Researcher: The site on this bacterial MerR family transcriptional regulator mixes long, positively charged side chains with hydrophobic patches and bare backbone. How does an antibody Fv accommodate all three?

The target sequence is: MKESKRPLFMIGVVCEMFNVHPQTLRMYEKEGLLRPRRVGGARTYSTEDLDRIRMILNLTKDLGVNRAGVDIILRMRRKFEAMQKEMDEMMEHLEKEMQEEFREKIKEIFEEE

The starting Fv, numbered sequentially along each chain, is: VH: QVQLVQSGAEVKKPGASVKVSCKASGYTFTDYAISWVRQAPGQGLEWMGVIDDDGETEYAQKLQGRVTMTTDTSTSTAYMELRSLRSDDTAVYYCARIDNTGMDVWGQGTTVTVSS VL: DIQMTQSPSSLSASVGDRVTITCRASEDVSYLLSWYQQKPGKAPKLLIYAADILQTGVPSRFSGSGSGTDFTLTISSLQPEDFATYYCQQIYSPPTFGQGTKLEIK

Predicted structure:
Amino acid sequence: MKESKRPLFMIGVVCEMFNVHPQTLRMYEKEGLLRPRRVGGARTYSTEDLDRIRMILNLTKDLGVNRAGVDIILRMRRKFEAMQKEMDEMMEHLEKEMQEEFREKIKEIFEEE
Amino acid sequence: QVQLVQSGAEVKKPGASVKVSCKASGYTFTDYAISWVRQAPGQGLEWMGVIDDDGETEYAQKLQGRVTMTTDTSTSTAYMELRSLRSDDTAVYYCARIDNTGMDVWGQGTTVTVSS
Amino acid sequence: DIQMTQSPSSLSASVGDRVTITCRASEDVSYLLSWYQQKPGKAPKLLIYAADILQTGVPSRFSGSGSGTDFTLTISSLQPEDFATYYCQQIYSPPTFGQGTKLEIK
């Protein structure tokens, strides 16, 4: 069985997924919130781009965050995800008992108050 | 109605240049890229390049150095210039709009004949 | 420089037939493949994009399938207006077209 390459999506498909107008995605691009890969004039979106679009829509539509706030939040999330990845790599090198303790401490940090 | 109208047929000698125009109407010109595709007599389609909505260009490797694509946003017109023409550049030249789905609207084509 | 190979290069069929045209890419192009129809003396017309999505206004007898390297265009019941040349195009890298498949009336 051959693996497919990383999926790339055309703007028309992405607009259907998120129920948004293409001009919305073009506006995100012009404002620097999104940088899709261009191939022969066509915009193609990676799965990372889709996650970014979802985040932008949640922040703007659901929470009313302005453009500057969206940019800050997206940068912070990228840093948080990088930290999470480093923690996951450290977990791979821990003994089973220590992994359980660390997992419980992380769980406590993310519990609602 | 969305429409691309190209300039008329051209007859050129080897070594000359040709500039084909593509006038857009029925949509917001600066929202879309324009691609150029040519077709030699009896042959298939050959992608030449594209000019994006922000003015950036990408050219087919075999044409790099001989082709220039530009736009004039005040007249909603795209241009393709091919220099140092050879007999094997004889073809029909198409412009096409790149939208959300690909090359969805095409010009009528411009025949360029290169002969001595 | 991804090569696109169409098969067959030409075929003859009768009105009402089911027709299948294939397109093979030299490298994985994901779903970034389009199908175009061209009649003599006319510009190409987009039929299918993203491998299997029908362009607005294209009859439902046309369908596409495939991903990666192998793609198929199917016409379920051939009509007189379908006699034309068909091209696939990948847009995963700098765009390239297949060499075309000429569909003729038998």

Modeller: We can follow that step by step, comparing each variant with the best design so far. All structures and binding outcomes here are computed, not measured.

Researcher: The first step pairs heavy-chain D99L with light-chain I53L. The aspartate only grazes target I11, and the isoleucine grazes V13.

Modeller: The pair is computed to be unfavorable. The model cannot place the variant with confidence, and such faint original contacts do not explain why.

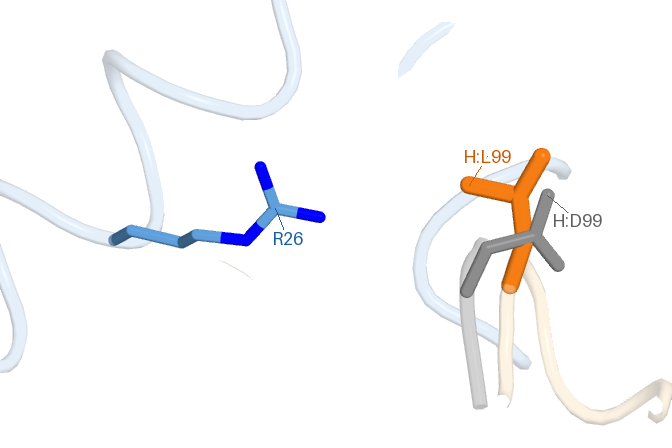
Heavy-chain D99L is overlaid on the earlier pose near target R26, with the old side chain gray, the new one orange and target residues blue. Here and below, any dashes link polar atoms that lie close in one sampled model; a bond that most other predictions lack is treated as absent in the text.

Researcher: What about heavy-chain Y32E/V50I/I98M? Y32 brushes target R26, V50 rests on G40 and G41, and I98 on G41 and A42.

Modeller: This is expected to be a weaker binder, with no reliable pose. Glycines let a partner approach their backbone closely, so reshaping both side chains there may spoil the fit.

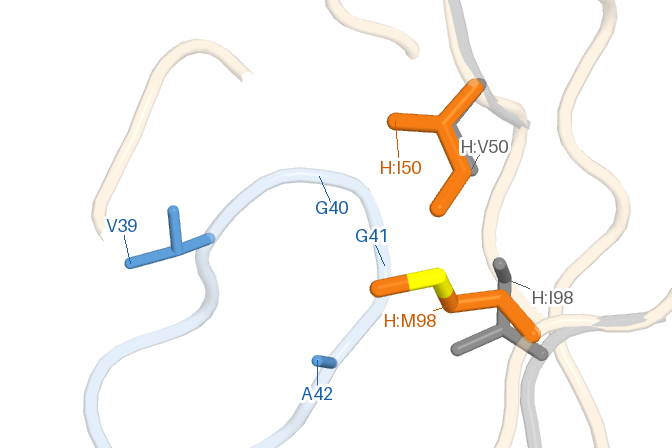
Heavy-chain V50I/I98M is overlaid on the earlier pose beside target V39, G40, G41 and A42.

Researcher: Next is heavy-chain D54E/E58L/N100D. D54 skims target R38, and E58 hydrogen-bonds to the G40 backbone. N100 lies against I11 and P22, hydrogen-bonding to R26 and, backbone to backbone, to G12.

Modeller: By the model, it is probably less likely to bind, and its placement is uncertain. Leucine's side chain cannot make the bond to G40, which is one possible cause.

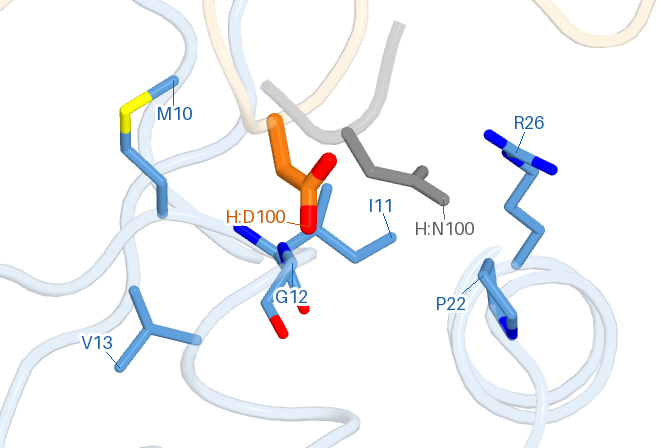
Heavy-chain N100D is overlaid on the earlier pose among target I11, G12, P22 and R26.

Researcher: Take heavy-chain D31R with light-chain Y49F/I91L. D31 hydrogen-bonds to target Q23, Y49 lightly touches M10 and V13, and I91 sits against M10.

Modeller: That combination is computed to be unfavorable and yields no dependable structure. Arginine near target R26 and K30 could be repelled, though its effect is not isolated.

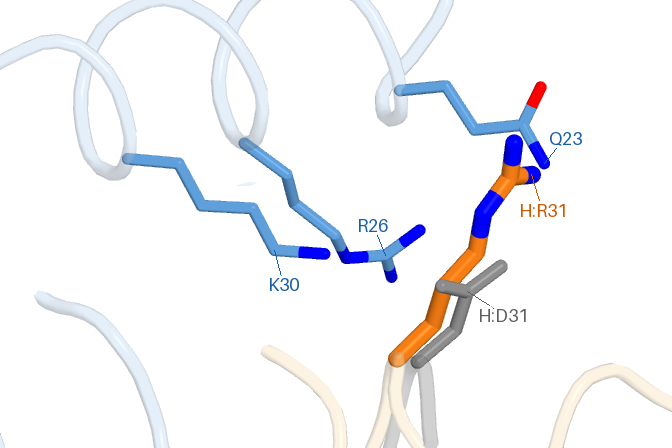
Heavy-chain D31R is overlaid on the earlier pose near target Q23, R26 and K30.

Researcher: And light-chain Y92W/S93Y? Y92 leans on target K5 and L8 while its backbone hydrogen-bonds to R37. S93 just reaches V39.

Modeller: A weaker binder is expected, and the model settles on no clear arrangement. Two enlarged neighbors may crowd this part of CDR-L3.

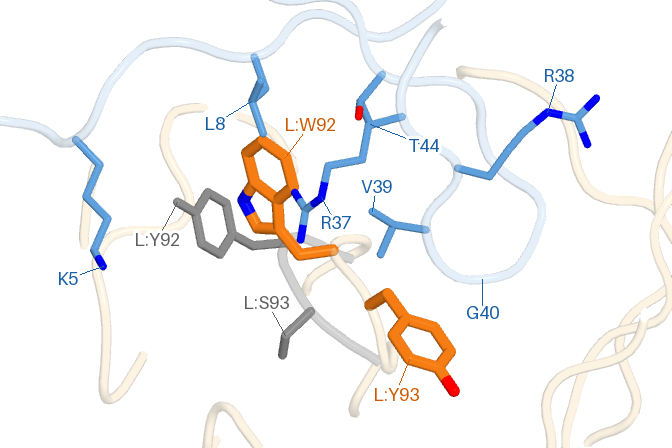
Light-chain Y92W/S93Y is overlaid on the earlier pose near target K5, L8, R37 and V39.

Researcher: Consider heavy-chain D53Q with light-chain Y49M. D53 forms salt bridges with target R38 and R43, while Y49 is at the fringe of M10 and V13.

Modeller: The model makes this less likely to bind, without a trustworthy pose. Neutral glutamine cannot form either salt bridge, a plausible cost.

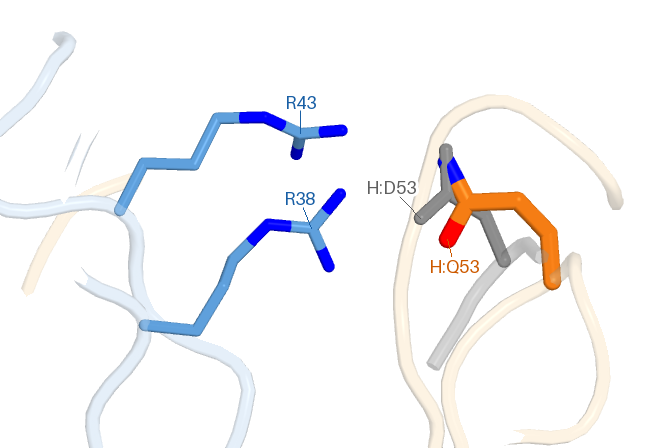
Heavy-chain D53Q is overlaid on the earlier pose beside target R38 and R43.

Researcher: How does heavy-chain D52N/D99T with light-chain P95V fare? D52 pairs with the charge of target R38, D99 grazes I11, and P95 rests on G40.

Modeller: It is computed to be unfavorable, and the docking is unresolved. Losing proline might loosen CDR-L3, but two negative charges disappear at the same time.

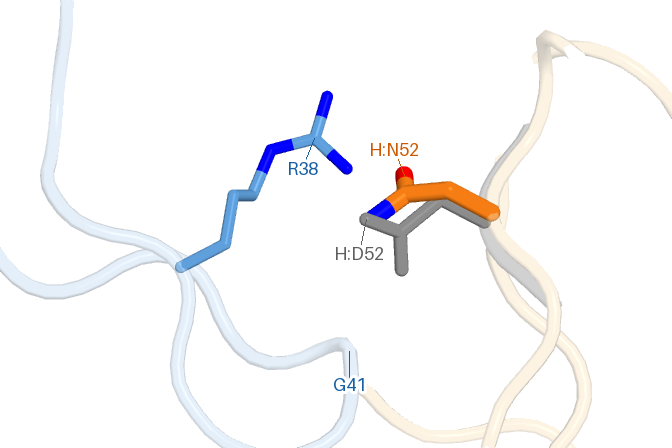
Heavy-chain D52N is overlaid on the earlier pose near target R38 and G41.

Researcher: Now heavy-chain D53G with light-chain S30R/Y92L. D53 bridges target R38 and R43, S30 skims R6, P7 and L8, and Y92 contacts K5, L8 and R37.

Modeller: This variant is expected to be a weaker binder, with no convincing placement. It removes an acid and adds a base opposite a positive surface, which may hurt, as may losing the aromatic ring.

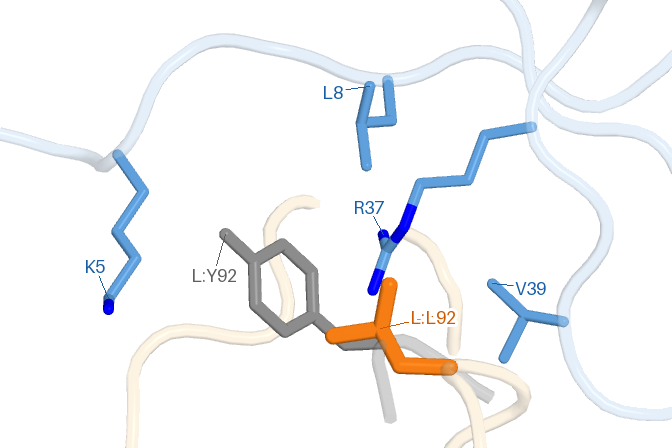
Light-chain Y92L is overlaid on the earlier pose beside target K5, L8, R37 and V39.

Researcher: What of heavy-chain I98G with light-chain L32I? I98 covers target G41 and A42, and L32 nestles against L8, M10 and T44.

Modeller: Binding is less likely, by the model, which finds no firm pose. Glycine could leave a cavity, and isoleucine's earlier branching may suit the hydrophobic patch poorly.

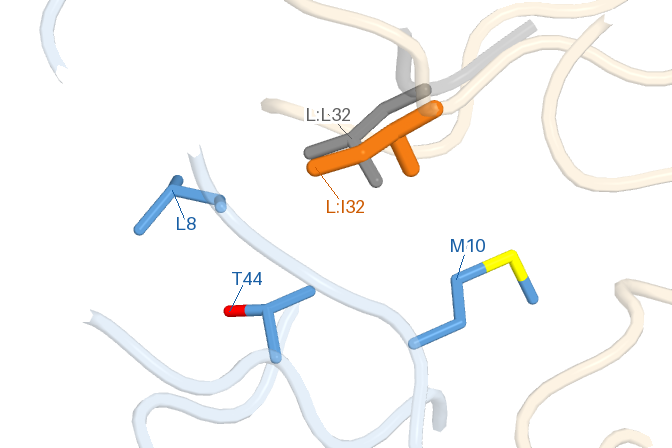
Light-chain L32I is overlaid on the earlier pose against target L8, M10 and T44.

Researcher: Next comes heavy-chain D52N/N100D with light-chain D28E. D52 has its salt bridge to target R38, and N100 contacts I11, G12, P22 and R26. D28 lies against K5 and hydrogen-bonds to its backbone.

Modeller: This is computed to be favorable and becomes the best design so far. D100 keeps contact with I11 and forms a salt bridge to R26. N52 simply rests against R38, and E28 only grazes K5. The new charge pair may help, but no substitution is isolated. Both heavy-chain changes appeared in unfavorable combinations earlier, so a group's result need not apply to each member.

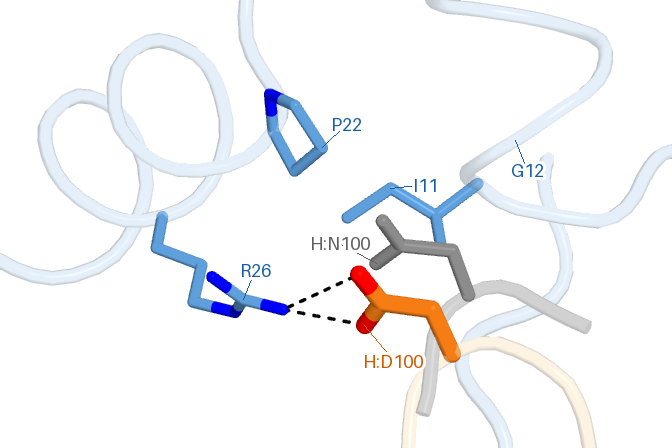
Heavy-chain N100D is shown with target I11, G12, P22 and R26.

Researcher: From there, what about heavy-chain V50T/T101Q with light-chain L32V? V50 sits on target G40 and G41, T101 brushes M10, and L32 meets L8 and M10.

Modeller: A far weaker binder is expected, with no credible pose. Making one hydrophobic contact polar and shortening another may undermine the packing.

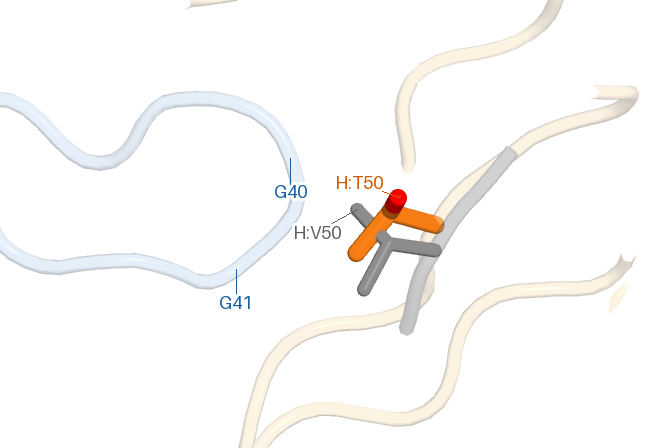
Heavy-chain V50T is overlaid on the earlier pose beside target G40 and G41.

Researcher: Then heavy-chain E58D with light-chain I91L/S93D. E58 bonds to the target's G40 backbone, I91 contacts M10, and S93 skims V39.

Modeller: The set is computed to be unfavorable. L91 still meets M10 and D93 gains a salt bridge to R37, but D58 makes no lasting contact. Aspartate may be too short to reach G40, and the added salt bridge does not rescue the design.

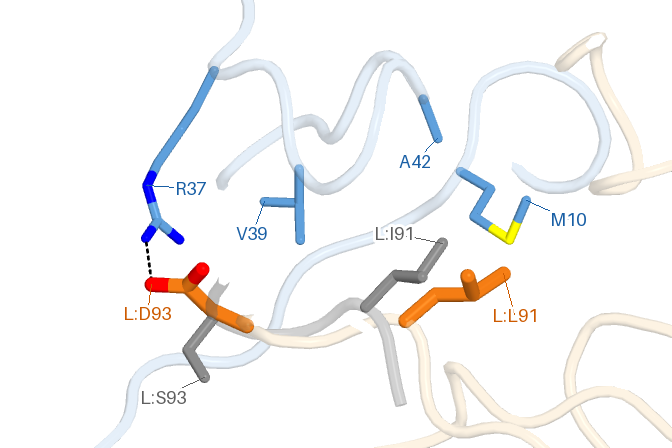
Light-chain I91L/S93D is shown with target M10, R37, V39 and A42.

Researcher: What happens with light-chain S30I/Y31M? Neither old residue holds a consistent target contact at this point.

Modeller: By the model, this is more likely to bind, and both substitutions carry forward. I30 settles against target K5, P7 and L8, while M31 has no stable contact. Light-chain E28 gains hydrogen bonds with K5, and heavy-chain D100 gains the backbone bond to G12. Isoleucine plausibly supplies hydrophobic surface that serine lacks, though methionine could contribute indirectly.

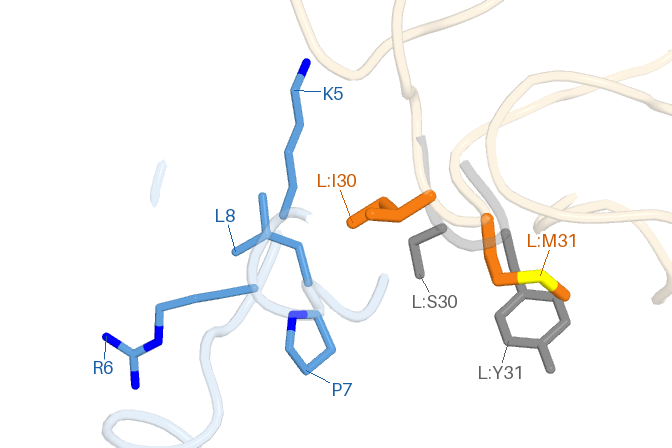
Light-chain S30I/Y31M is shown with target K5, R6, P7 and L8.

Researcher: Consider heavy-chain Y32N/D53E with light-chain S93A. Y32 now rests against target R26, D53 bridges R38 and R43, and S93 grazes V39.

Modeller: The step is computed to be roughly neutral and is not kept. E53 preserves both salt bridges and A93 still grazes V39, but N32 lets go of R26, and heavy-chain N52 loses its packing on R38. Glutamate appears able to fill aspartate's role here.

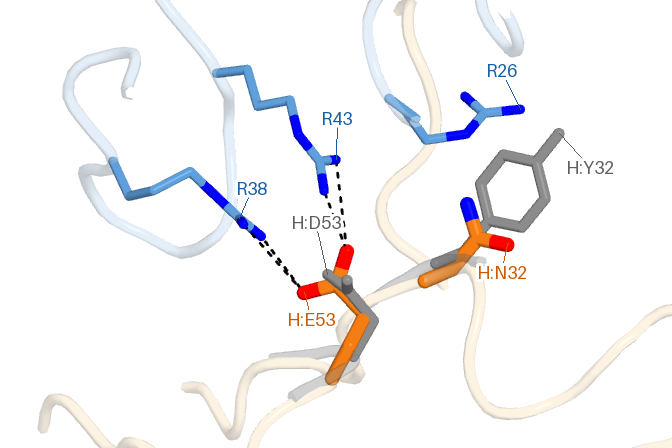
Heavy-chain Y32N/D53E is shown with target R26, R38 and R43.

Researcher: And heavy-chain A33E/V50I/D100E? A33 lightly touches target R38 and G41, and V50 covers G40 and G41. D100 fits against I11, G12 and P22, with its backbone bond to G12.

Modeller: The model makes it far less likely to bind and gives no assured placement. All three side chains grow, so crowding is a reasonable guess.

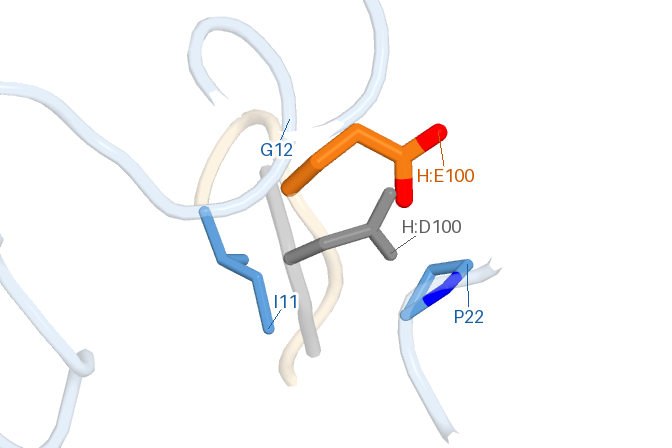
Heavy-chain D100E is shown with target I11, G12 and P22.

Researcher: Now heavy-chain D53E/E56K with light-chain I53K/S93A. D53 pairs with target R38 and R43, and E56 has no regular partner. I53 brushes V13, and S93 brushes V39.

Modeller: This is expected to be a stronger binder and becomes the best design so far. Light-chain K53 lies along V13 and forms a salt bridge with E16. Heavy-chain E53 keeps both bridges, K56 stays unengaged, and N52 loses its packing on R38. Light-chain A93 still skims V39. Since D53E and S93A also appeared in the neutral step, K53 is a likely contributor, offering a hydrocarbon stem and a charged tip. Still, E56K comes with it, and heavy-chain Y32 is retained this time.

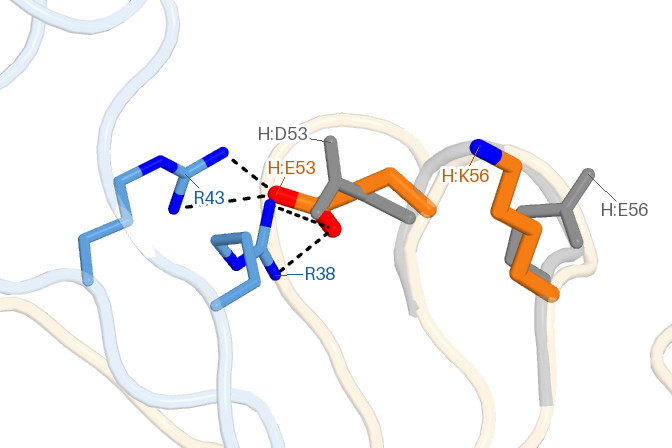
Heavy-chain D53E/E56K is shown with target R38 and R43.

Researcher: What about heavy-chain V50L with light-chain I30A/A93R? V50 rests on target G40 and G41, I30 on K5, P7 and L8, and A93 grazes V39.

Modeller: That is computed to be strongly unfavorable. L50 still meets the glycines, but A30 and R93 hold no contact. Hydrogen bonds vanish from heavy-chain N52 to R38, heavy-chain E58 to G40, and light-chain E28 to K5. Heavy-chain I98 gains packing on A42 and D100 a salt bridge to R26, without making up the difference. Alanine probably gives up useful packing, and leucine may displace its neighbors.

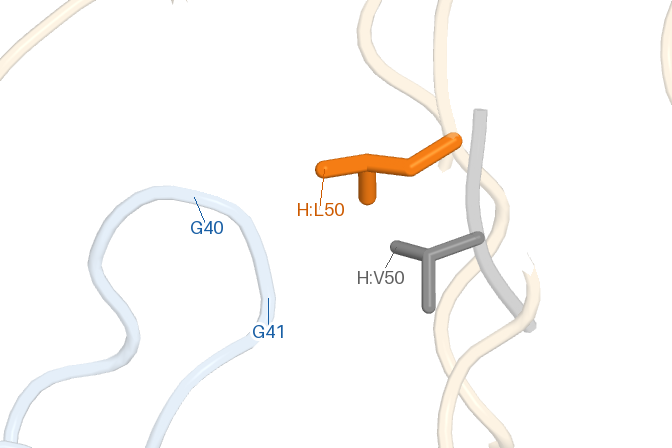
Heavy-chain V50L is shown with target G40 and G41.

Researcher: Which design comes out best overall?

Modeller: The one carrying heavy-chain D52N/D53E/E56K/N100D and light-chain D28E/S30I/Y31M/I53K/S93A. It is expected to be a far stronger binder than the start, although its predicted interface is only moderately confident.

Its sequence is: VH: QVQLVQSGAEVKKPGASVKVSCKASGYTFTDYAISWVRQAPGQGLEWMGVINEDGKTEYAQKLQGRVTMTTDTSTSTAYMELRSLRSDDTAVYYCARIDDTGMDVWGQGTTVTVSS VL: DIQMTQSPSSLSASVGDRVTITCRASEEVIMLLSWYQQKPGKAPKLLIYAADKLQTGVPSRFSGSGSGTDFTLTISSLQPEDFATYYCQQIYAPPTFGQGTKLEIK

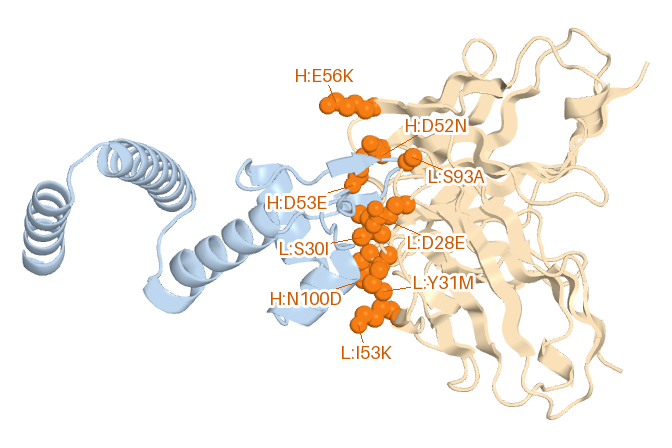
The final complex shows the target in pale blue, the binder in pale orange and side chains that differ from the start as orange spheres.

Researcher: So what does this target want from a binder?

Modeller: The predictions favor charges matched locally: an acid at heavy-chain 53 for target R38 and R43, light-chain E27 for K5, and lysine at light-chain 53 for V13 and E16. Heavy-chain D100 fits against I11, G12 and P22, though its salt bridge to R26 comes and goes. Hydrogen bonds come from heavy-chain Y32 to R26, N52 to R38 and E58 to the G40 backbone, and from light-chain E28 to K5.

They also favor close hydrophobic packing. Light-chain I30, L32, Y49, I91 and Y92 cover the target's K5, P7, L8 and M10, while heavy-chain V50 and I98 and light-chain P95 meet G40 and G41.

Because substitutions come in groups, the cautions are inferences. The predictions argue against replacing heavy-chain V50, neutralizing heavy-chain 53, shortening heavy-chain E58, trimming light-chain I30, reshaping light-chain L32 or Y92, and placing arginine opposite the target's positive patches.